# Designing a minibinder for a heavy-metal-associated domain

The surface our binder covers centers on a helix of the target, where glycine and threonine side chains lie low between lysines. A neighboring strand and cysteine-bearing loops form its edges. The target is a heavy-metal-associated domain-containing protein from a Planctomycetaceae bacterium, and the binder is a helical minibinder of 75 residues.

Target sequence: MRFGALTVGLCLLAAQAIAGEVQVSDVHLCCGKCLTGATKALTGIEGVSAPRANKQTSKVTFTATNMEAAKAGVAALAKAGFYGSAKLGDEAVPAPPSGIEAGAKGDGASISGVHLCCGGCINAAEGAITSVDGVTGVTSDGKAGTMTVTGKGISLEALLSALHESGFHGSVK

Starting binder: GFENLSEEQREFVKDYLEDADVAKYLTEEQLREYGEDFIEEIEDEGVELDEEFKEKIRENAKNPRFWRILKRLFQ

The predicted pose of the binder on its target:
Amino acid sequence: MRFGALTVGLCLLAAQAIAGEVQVSDVHLCCGKCLTGATKALTGIEGVSAPRANKQTSKVTFTATNMEAAKAGVAALAKAGFYGSAKLGDEAVPAPPSGIEAGAKGDGASISGVHLCCGGCINAAEGAITSVDGVTGVTSDGKAGTMTVTGKGISLEALLSALHESGFHGSVK
Amino acid sequence: GFENLSEEQREFVKDYLEDADVAKYLTEEQLREYGEDFIEEIEDEGVELDEEFKEKIRENAKNPRFWRILKRLFQ
């Protein structure tokens, strides 16, 4: 029993030392401003280079020197409102923590930092939010990147999960 | 081409081009796509562009410098 922790630690260390291409799949990229916004989010990050966003494939890619740089790139995309399933080579890059307390519910929510650059972004993000149980209304401010959600008994984690399934990220309160 | 924009239209174009300095990271195909999307989005905002001017945008869209220069015009 005391020896199992050593084995797990060795596996984790070996997995974190991979340089290569990070592929972030199923990102919402509907317009030219999405392409430039996702690309910009990946500039100026130590260990991150060669950013590329592809509208046709819904992928954002970049080169990372190690798993720490890969995590930093994914976190920067999320901060800019973009989300997707990320891999460095064949290894999953973990998503940043949601900041949402487990089981948190409310009769409304505020979501910020969503990439709402055009009508297509707004329509897709609102469609994702309205699919969540308990939501009766949503309004968006595209320039501010914010959404205001109204309803009853709404799971905050479900709101974020719905956004993630549509390729968006946001800070849910 | 852009001399008759309303204040609202001018702000729309300025916001659209906010991150255009990253054009140097895009491929020629992505820049062509960006150019087509730009034309579509500004026409949806009510900007009137004749076909000659749209073709000029399409021809120059592949050059990242074009987007940098265009962004400066709206600063």
């Amino acid at each position: 029993m005391r020896f199992g922790a050593l084995t797990v630690g060795l596996c984790l260390l070996a997995a974190q030392a991979i340089a290569g291409e990070v592929q972030v799949s199923d990102v919402h990229l509907c317009c030219g401003k999405c392409l430039t916004g996702a690309t910009k989010a990946l500039t100026g990050i130590e260990g991150v280079s060669a950013p590329r966003a592809n509208k046709q494939t819904s992928k954002v890619t970049f080169t990372a020197t190690n798993m720490e740089a890969a995590k930093a790139g994914v976190a920067a995309l999320a901060k800019a409102g973009f989300y997707g399933s990320a891999k460095l080579g064949d290894e999953a890059v973990p998503a940043p923590p949601s900041g949402i307390e487990a089981g948190a519910k409310g009769d409304g929510a505020s979501i910020s930092g969503v990439h709402l650059c055009c009508g297509g972004c707004i329509n897709a993000a609102e469609g994702a939010i309205t699919s969540v149980d308990g939501v009766t209304g949503v309004t968006s401010d595209g320039k501010a990147g914010t959404m205001t959600v109204t309803g009853k008994g709404i799971s905050l984690e479900a709101l974020l999960s719905a956004l993630h399934e549509s390729g968006f990220h946001g800070s849910v309160k | 081409g852009f001399e008759n924009l309303s204040e609202e239209q001018r702000e729309f174009v300025k916001d659209y081009l906010e991150d255009a300095d990253v054009a140097k990271y895009l491929t020629e195909e992505q820049l062509r796509e960006y150019g087509e999307d730009f034309i579509e989005e500004i026409e949806d905002e009510g900007v009137e562009l004749d076909e000659e001017f749209k073709e000029k945008i399409r021809e120059n869209a592949k050059n990242p410098r074009f987007w940098r220069i265009l962004k400066r015009l709206f600063q």

All structures and binding effects here are computed, not measured. Each variant is built on the best design so far and compared with it, and mutated positions always belong to the binder.

## The face of the target helix

Q: The binder's Y34, on its second helix, rests against target G32 and T36. Is Y to F at position 34 predicted to improve binding, or is it a liability?

A: Neither; it's predicted to be neutral. Phenylalanine lies against the same residues, which suggests that the tyrosine hydroxyl adds little. We keep Y34.

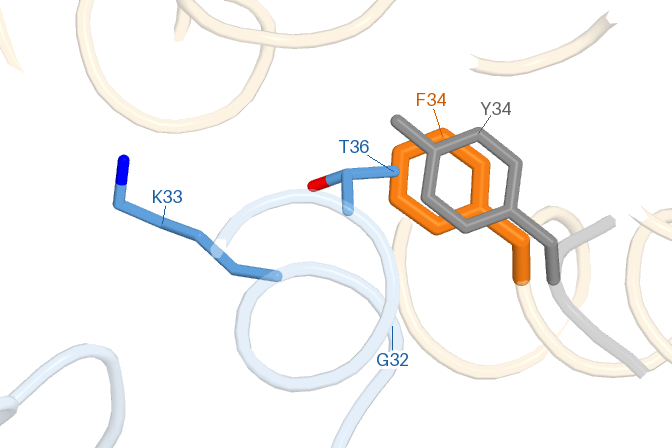
Y to F at position 34 near target G32, K33 and T36, with the old side chain gray, the new one orange and target residues blue. In every panel, a dashed line is a polar contact in that particular model; a bond that most other predictions lack is treated as absent in the text.

Q: On the binder's first helix, D15 makes a backbone hydrogen bond with target K33, while L26, in the following loop, grazes target T36 and T39. What do D to M at position 15 and L to F at position 26 do to the modelled strength of the complex?

A: They strengthen it in the model. M15 lies against target K33, F26 settles onto target L35 and T36, and the binder's D19 gains a salt bridge to K33. Methionine may suit the lysine's hydrocarbon stem, and the ring may fill space that leucine left open, though we can't divide the credit. Both mutations carry forward.

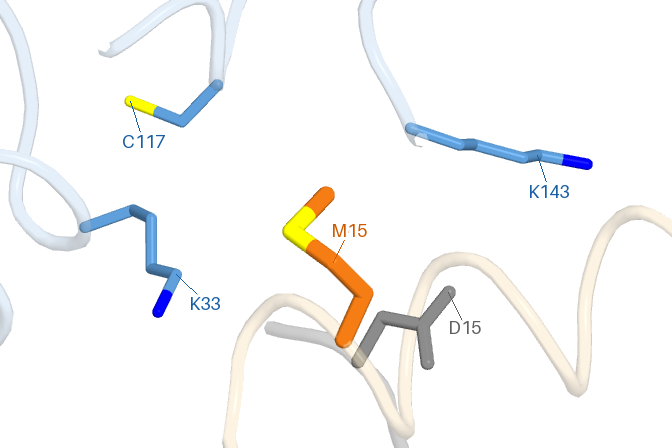
D to M at position 15, with target K33, C117 and K143.

Q: The binder's D19 pairs with target K33 and touches T36 and K40, and its V22 sits on target T36, T39 and K40. Should D to E at position 19 with V to G at position 22 be considered a gain-of-binding variant?

A: No, it's predicted to lose a great deal of binding, and no reliable complex emerges. Glycine removes the side chain and tends to destabilize helices, while glutamate's extra length may misplace the charge. Either could be responsible.

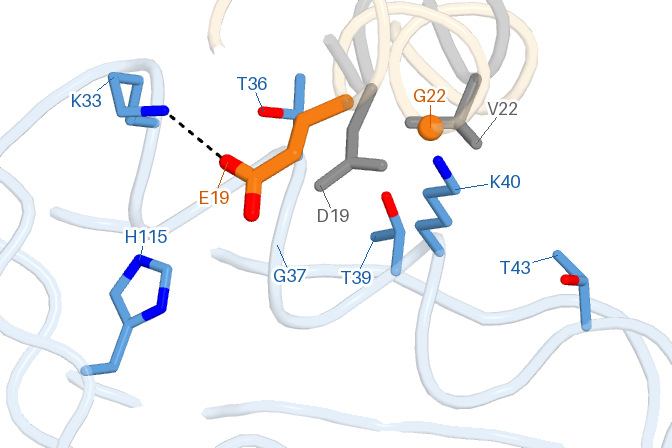
D to E at position 19 and V to G at position 22, with target residues including K33, T36, T39 and K40.

## The rim and the helix it surrounds

Q: The binder's E11, on the first helix, forms a salt bridge with target K143, and its Q30, on the second, hydrogen bonds to the backbone of target A53. Do E to Y at position 11 and Q to W at position 30 improve predicted binding, or are they a liability?

A: Together they're a major predicted liability, leaving the binder's placement uncertain. Tyrosine can't make the salt bridge, and tryptophan may be too bulky to sit beside the target's strand.

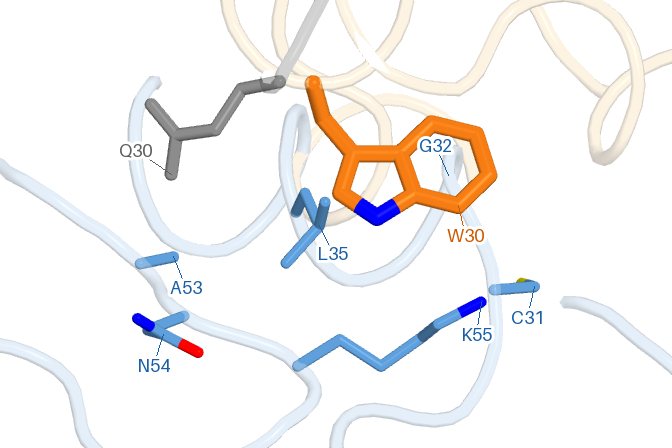
Q to W at position 30, overlaid on the earlier design's pose, with target residues including L35, A53 and K55.

Q: The binder's V22 contacts target T36, T39 and K40. What does V to A at position 22 do to the computed strength of the complex?

A: It strengthens the modelled complex. Alanine keeps the same partners, the binder's D19 now touches target G37, and its D21 forms a salt bridge with target K40, although binder K71 also comes near that like charge. Alanine favors helices more than valine does, and its small size may let the two helices nestle closer. A22 carries forward.

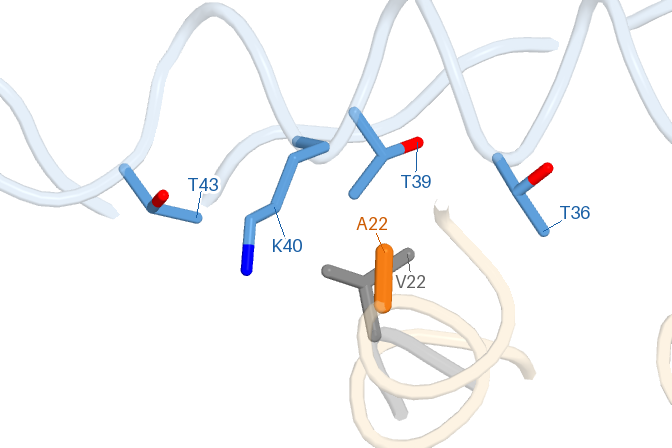
V to A at position 22, with target T36, T39, K40 and T43.

Q: The binder's Y25 covers target T39, T43 and P51, and its Y34 covers target G32 and T36. Should Y to R at position 25 with Y to R at position 34 be considered a gain-of-binding variant?

A: No, the predicted loss is large, and the model finds no convincing way to dock it. Flexible, charged chains probably replace flat rings poorly, especially on a surface already rich in lysine.

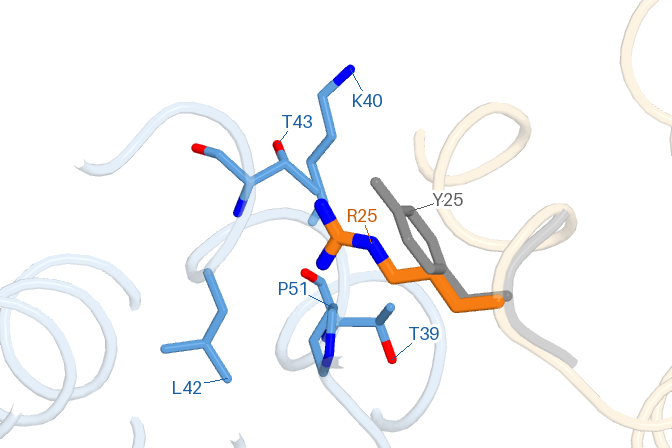
Y to R at position 25, overlaid on the earlier design's pose, with target residues including T39, T43 and P51.

## The loops and the binder's periphery

Q: The binder's E11 now only brushes target K143, and its E41, on the second helix, skims target C31 and C118. Are E to R at position 11 and E to R at position 41 expected to improve binding, or are they a liability?

A: The pair is a severe predicted liability, with no dependable binding pose. Such light contacts hardly explain that. Reversing two negative charges may spoil the binder's overall attraction to the target's lysines.

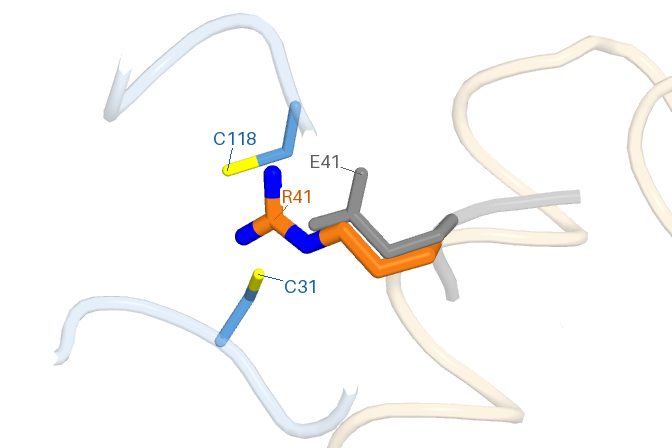
E to R at position 41, with target C31 and C118.

Q: The binder's R65, on its fourth helix, has no lasting contact with the target. What does R to E at position 65 do to the predicted strength of the complex?

A: Nothing notable, in the model. Glutamate also stays clear of the target, so charge probably matters little this far from the interface. We keep R65.

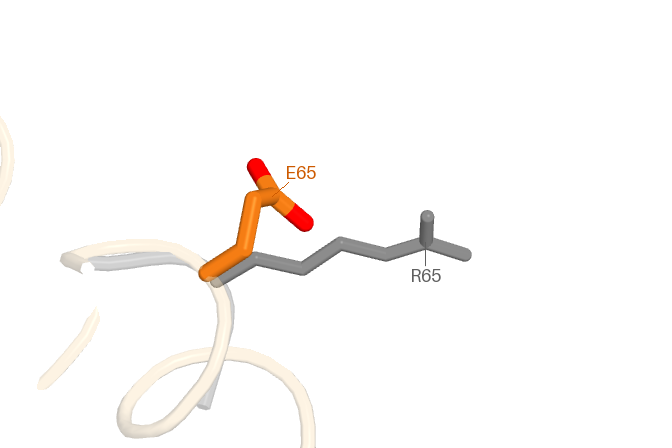
R to E at position 65, with no target residue close enough to draw.

Q: The binder's E11 makes only glancing contact with target K143. Should E to H at position 11 be considered a gain-of-binding variant?

A: No, predicted binding falls sharply. Histidine does lie against K143, and the binder's M15 gains a backbone hydrogen bond with target K33. But M15 loses a contact it had acquired with target C117, and binder D21 and K71 no longer engage target K40. The negative charge may matter more than its light contact suggests, though the size of the drop isn't fully explained.

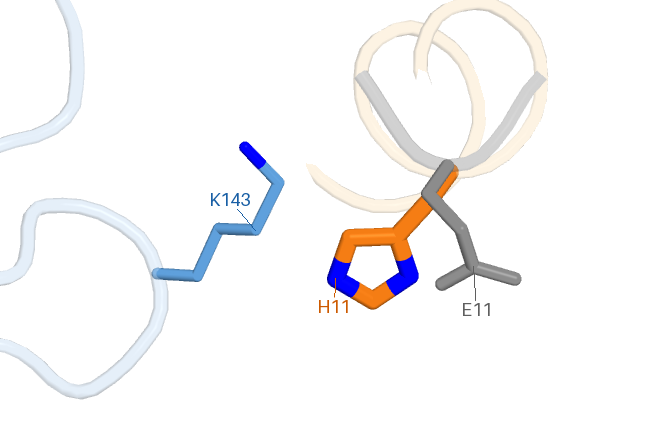
E to H at position 11, with target K143.

## Around the target's K33 and T36

Q: The binder's D19 bridges to target K33 and touches T36, G37 and K40, while its A23, also on the first helix, just reaches target T36. Do D to F at position 19 and A to P at position 23 improve modelled binding, or are they a liability?

A: They're a serious predicted liability, and no trustworthy pose results. Phenylalanine puts an uncharged, bulky ring between lysines, and proline can break a helix. Either might be enough.

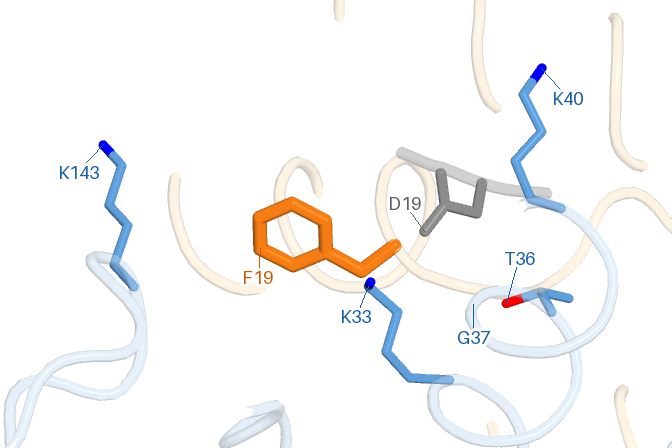
D to F at position 19, overlaid on the earlier design's pose, with target residues including K33, T36 and K40.

Q: The binder's E3, in a loop near its N terminus, makes no stable target contact, and its A23 lightly touches target T36. What do E to G at position 3 and A to L at position 23 do to the computed strength of the complex?

A: They're predicted to strengthen it. L23 presses against target T36, while G3 stays off the interface. The binder's E33 regains a salt bridge with target K55, and binder D21 and K71 no longer engage target K40. Leucine's longer nonpolar reach is a plausible cause, but neither mutation is tested alone. Both carry forward.

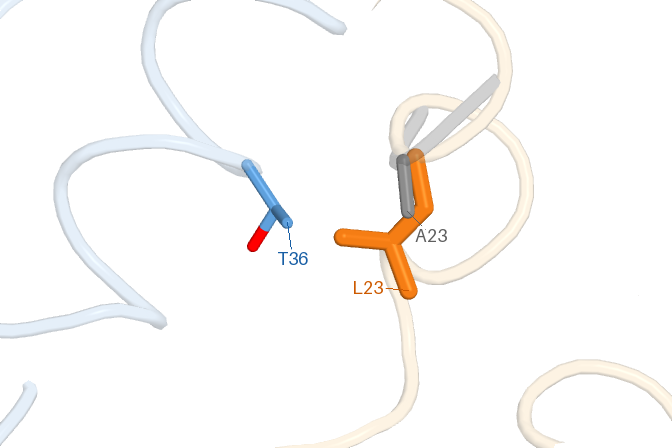
A to L at position 23, with target T36.

Q: The binder's M15 lies against target K33 and C117, and its Q30 hydrogen bonds to the backbone of target A53. Should M to D at position 15 with Q to D at position 30 be considered a gain-of-binding variant?

A: No, it's predicted to bind far more weakly. D15 makes a backbone hydrogen bond with target K33, and D30 forms a salt bridge with target R52. Meanwhile, target K33 loses its backbone hydrogen bond to binder Y16, its packing with E18 and its salt bridge to D19. The new polar contacts apparently don't make up for the disruption.

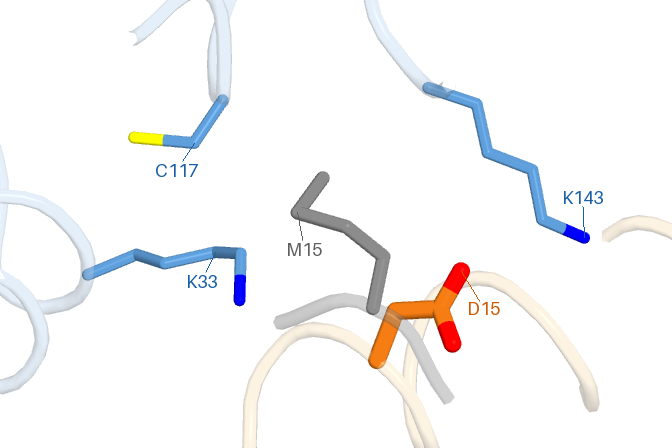
M to D at position 15, with target K33, C117 and K143.

## Where both binder helices meet the target

Q: On the binder's first helix, E18 lies along target K33 and forms a salt bridge with it, and on the second, E41 rests on target C31. Are E to L at position 18 and E to A at position 41 predicted to improve binding, or are they a liability?

A: They're a large predicted liability, and the docking becomes unreliable. Leucine can't pair with the lysine's charge, and alanine is probably too short to reach the cysteine.

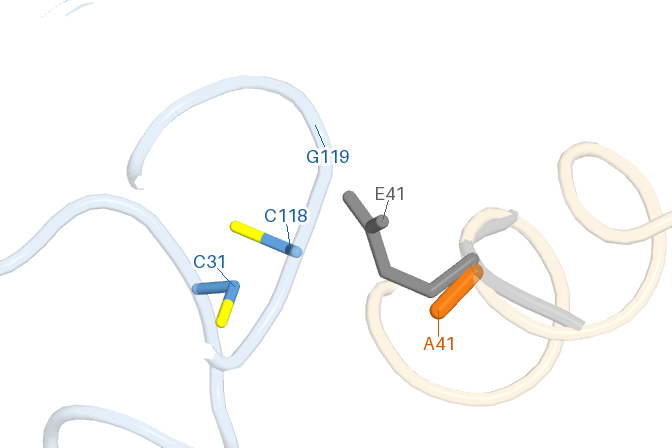
E to A at position 41, overlaid on the earlier design's pose, with target C31, C118 and G119.

Q: The binder's E18 pairs with target K33, and its Y34 rests on target G32 and T36. What do E to D at position 18 and Y to L at position 34 do to the modelled strength of the complex?

A: They weaken it greatly in the prediction, which settles on no clear pose. Aspartate keeps the charge but shortens the reach. Leucine lacks the flat face shared by tyrosine and phenylalanine, which may be what suits the backbone exposed at a glycine.

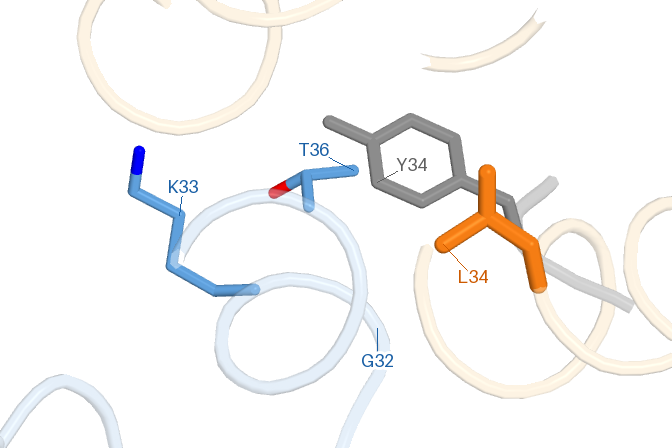
Y to L at position 34, with target G32, K33 and T36.

Q: The binder's Q30 bonds to the backbone of target A53, one helical turn from where its Y34 meets target G32 and T36. Should Q to R at position 30 with Y to V at position 34 be considered a gain-of-binding variant?

A: No, computed binding drops steeply, without a credible complex. Arginine may be repelled by target R52 and K55, and valine is both smaller than the ring and less comfortable in a helix.

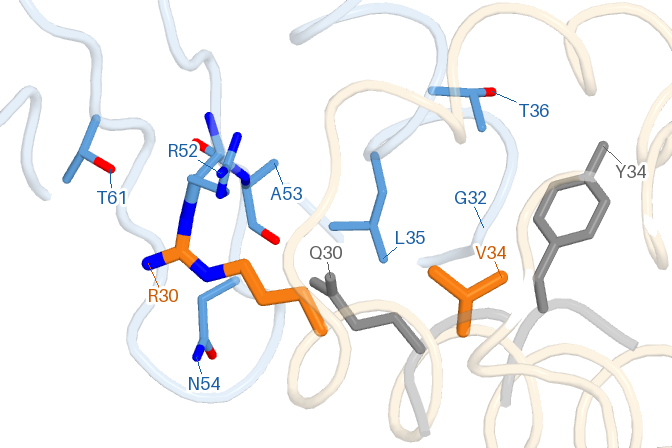
Q to R at position 30 and Y to V at position 34, with target residues including G32, T36, R52 and A53.

Q: The binder's M15 touches target K33 and C117, and its D19 bridges to target K33 while contacting T36 and K40. Do M to D at position 15 and D to N at position 19 improve predicted binding, or are they a liability?

A: They're a clear predicted liability. D15 only grazes target K33 and K143, and N19 keeps T36 and K40 but has no charge for the salt bridge. Binder E11 gains a salt bridge with target K143, yet Y16's hydrogen bond and E18's contacts with target K33 disappear. Both variants that restore D15 disturb this cluster, suggesting that methionine helps support it.

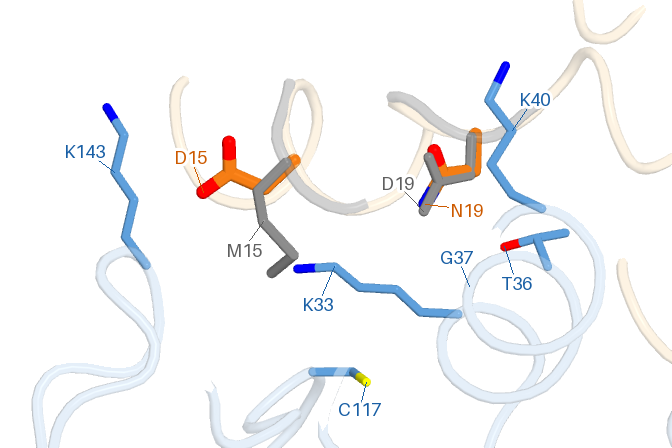
M to D at position 15 and D to N at position 19, with target residues including K33, T36, K40 and C117.

## The whole interface

The best design overall carries G3, M15, A22, L23 and F26. It's predicted to bind far better than the starting binder, with a confidently modelled interface.

Final binder: GFGNLSEEQREFVKMYLEDADALKYFTEEQLREYGEDFIEEIEDEGVELDEEFKEKIRENAKNPRFWRILKRLFQ

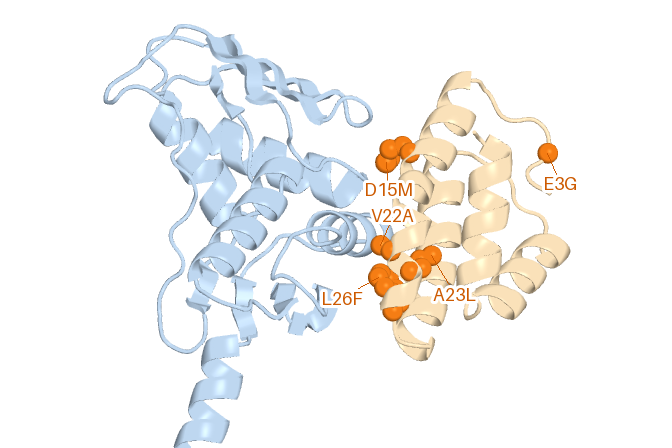
The final complex, with the target pale blue, the binder pale orange and side chains that differ from the start as orange spheres.

What does this target want? The predictions favor nonpolar coverage of its central helix. That means a small alanine at binder position 22, larger hydrophobic side chains at 23 and 26 against target T36, and aromatic rings at 25 and 34. Tyrosine and phenylalanine serve about equally at 34.

Around target K33, the favored arrangement is binder M15 and Y16 for packing, with E18 and D19 supplying negative charge. At the edges, the models favor keeping binder E11 near target K143, Q30 at the backbone of target A53, and E41 against target C31. Binder E33 and D37, which are never mutated, pair with target K55.

The predictions argue against removing or reversing the interface's negative charges, giving up its rings, returning to aspartate at 15, or putting glycine or proline into the first helix. Most of those warnings come from paired mutations, so they're firmer for the combinations than for any single position.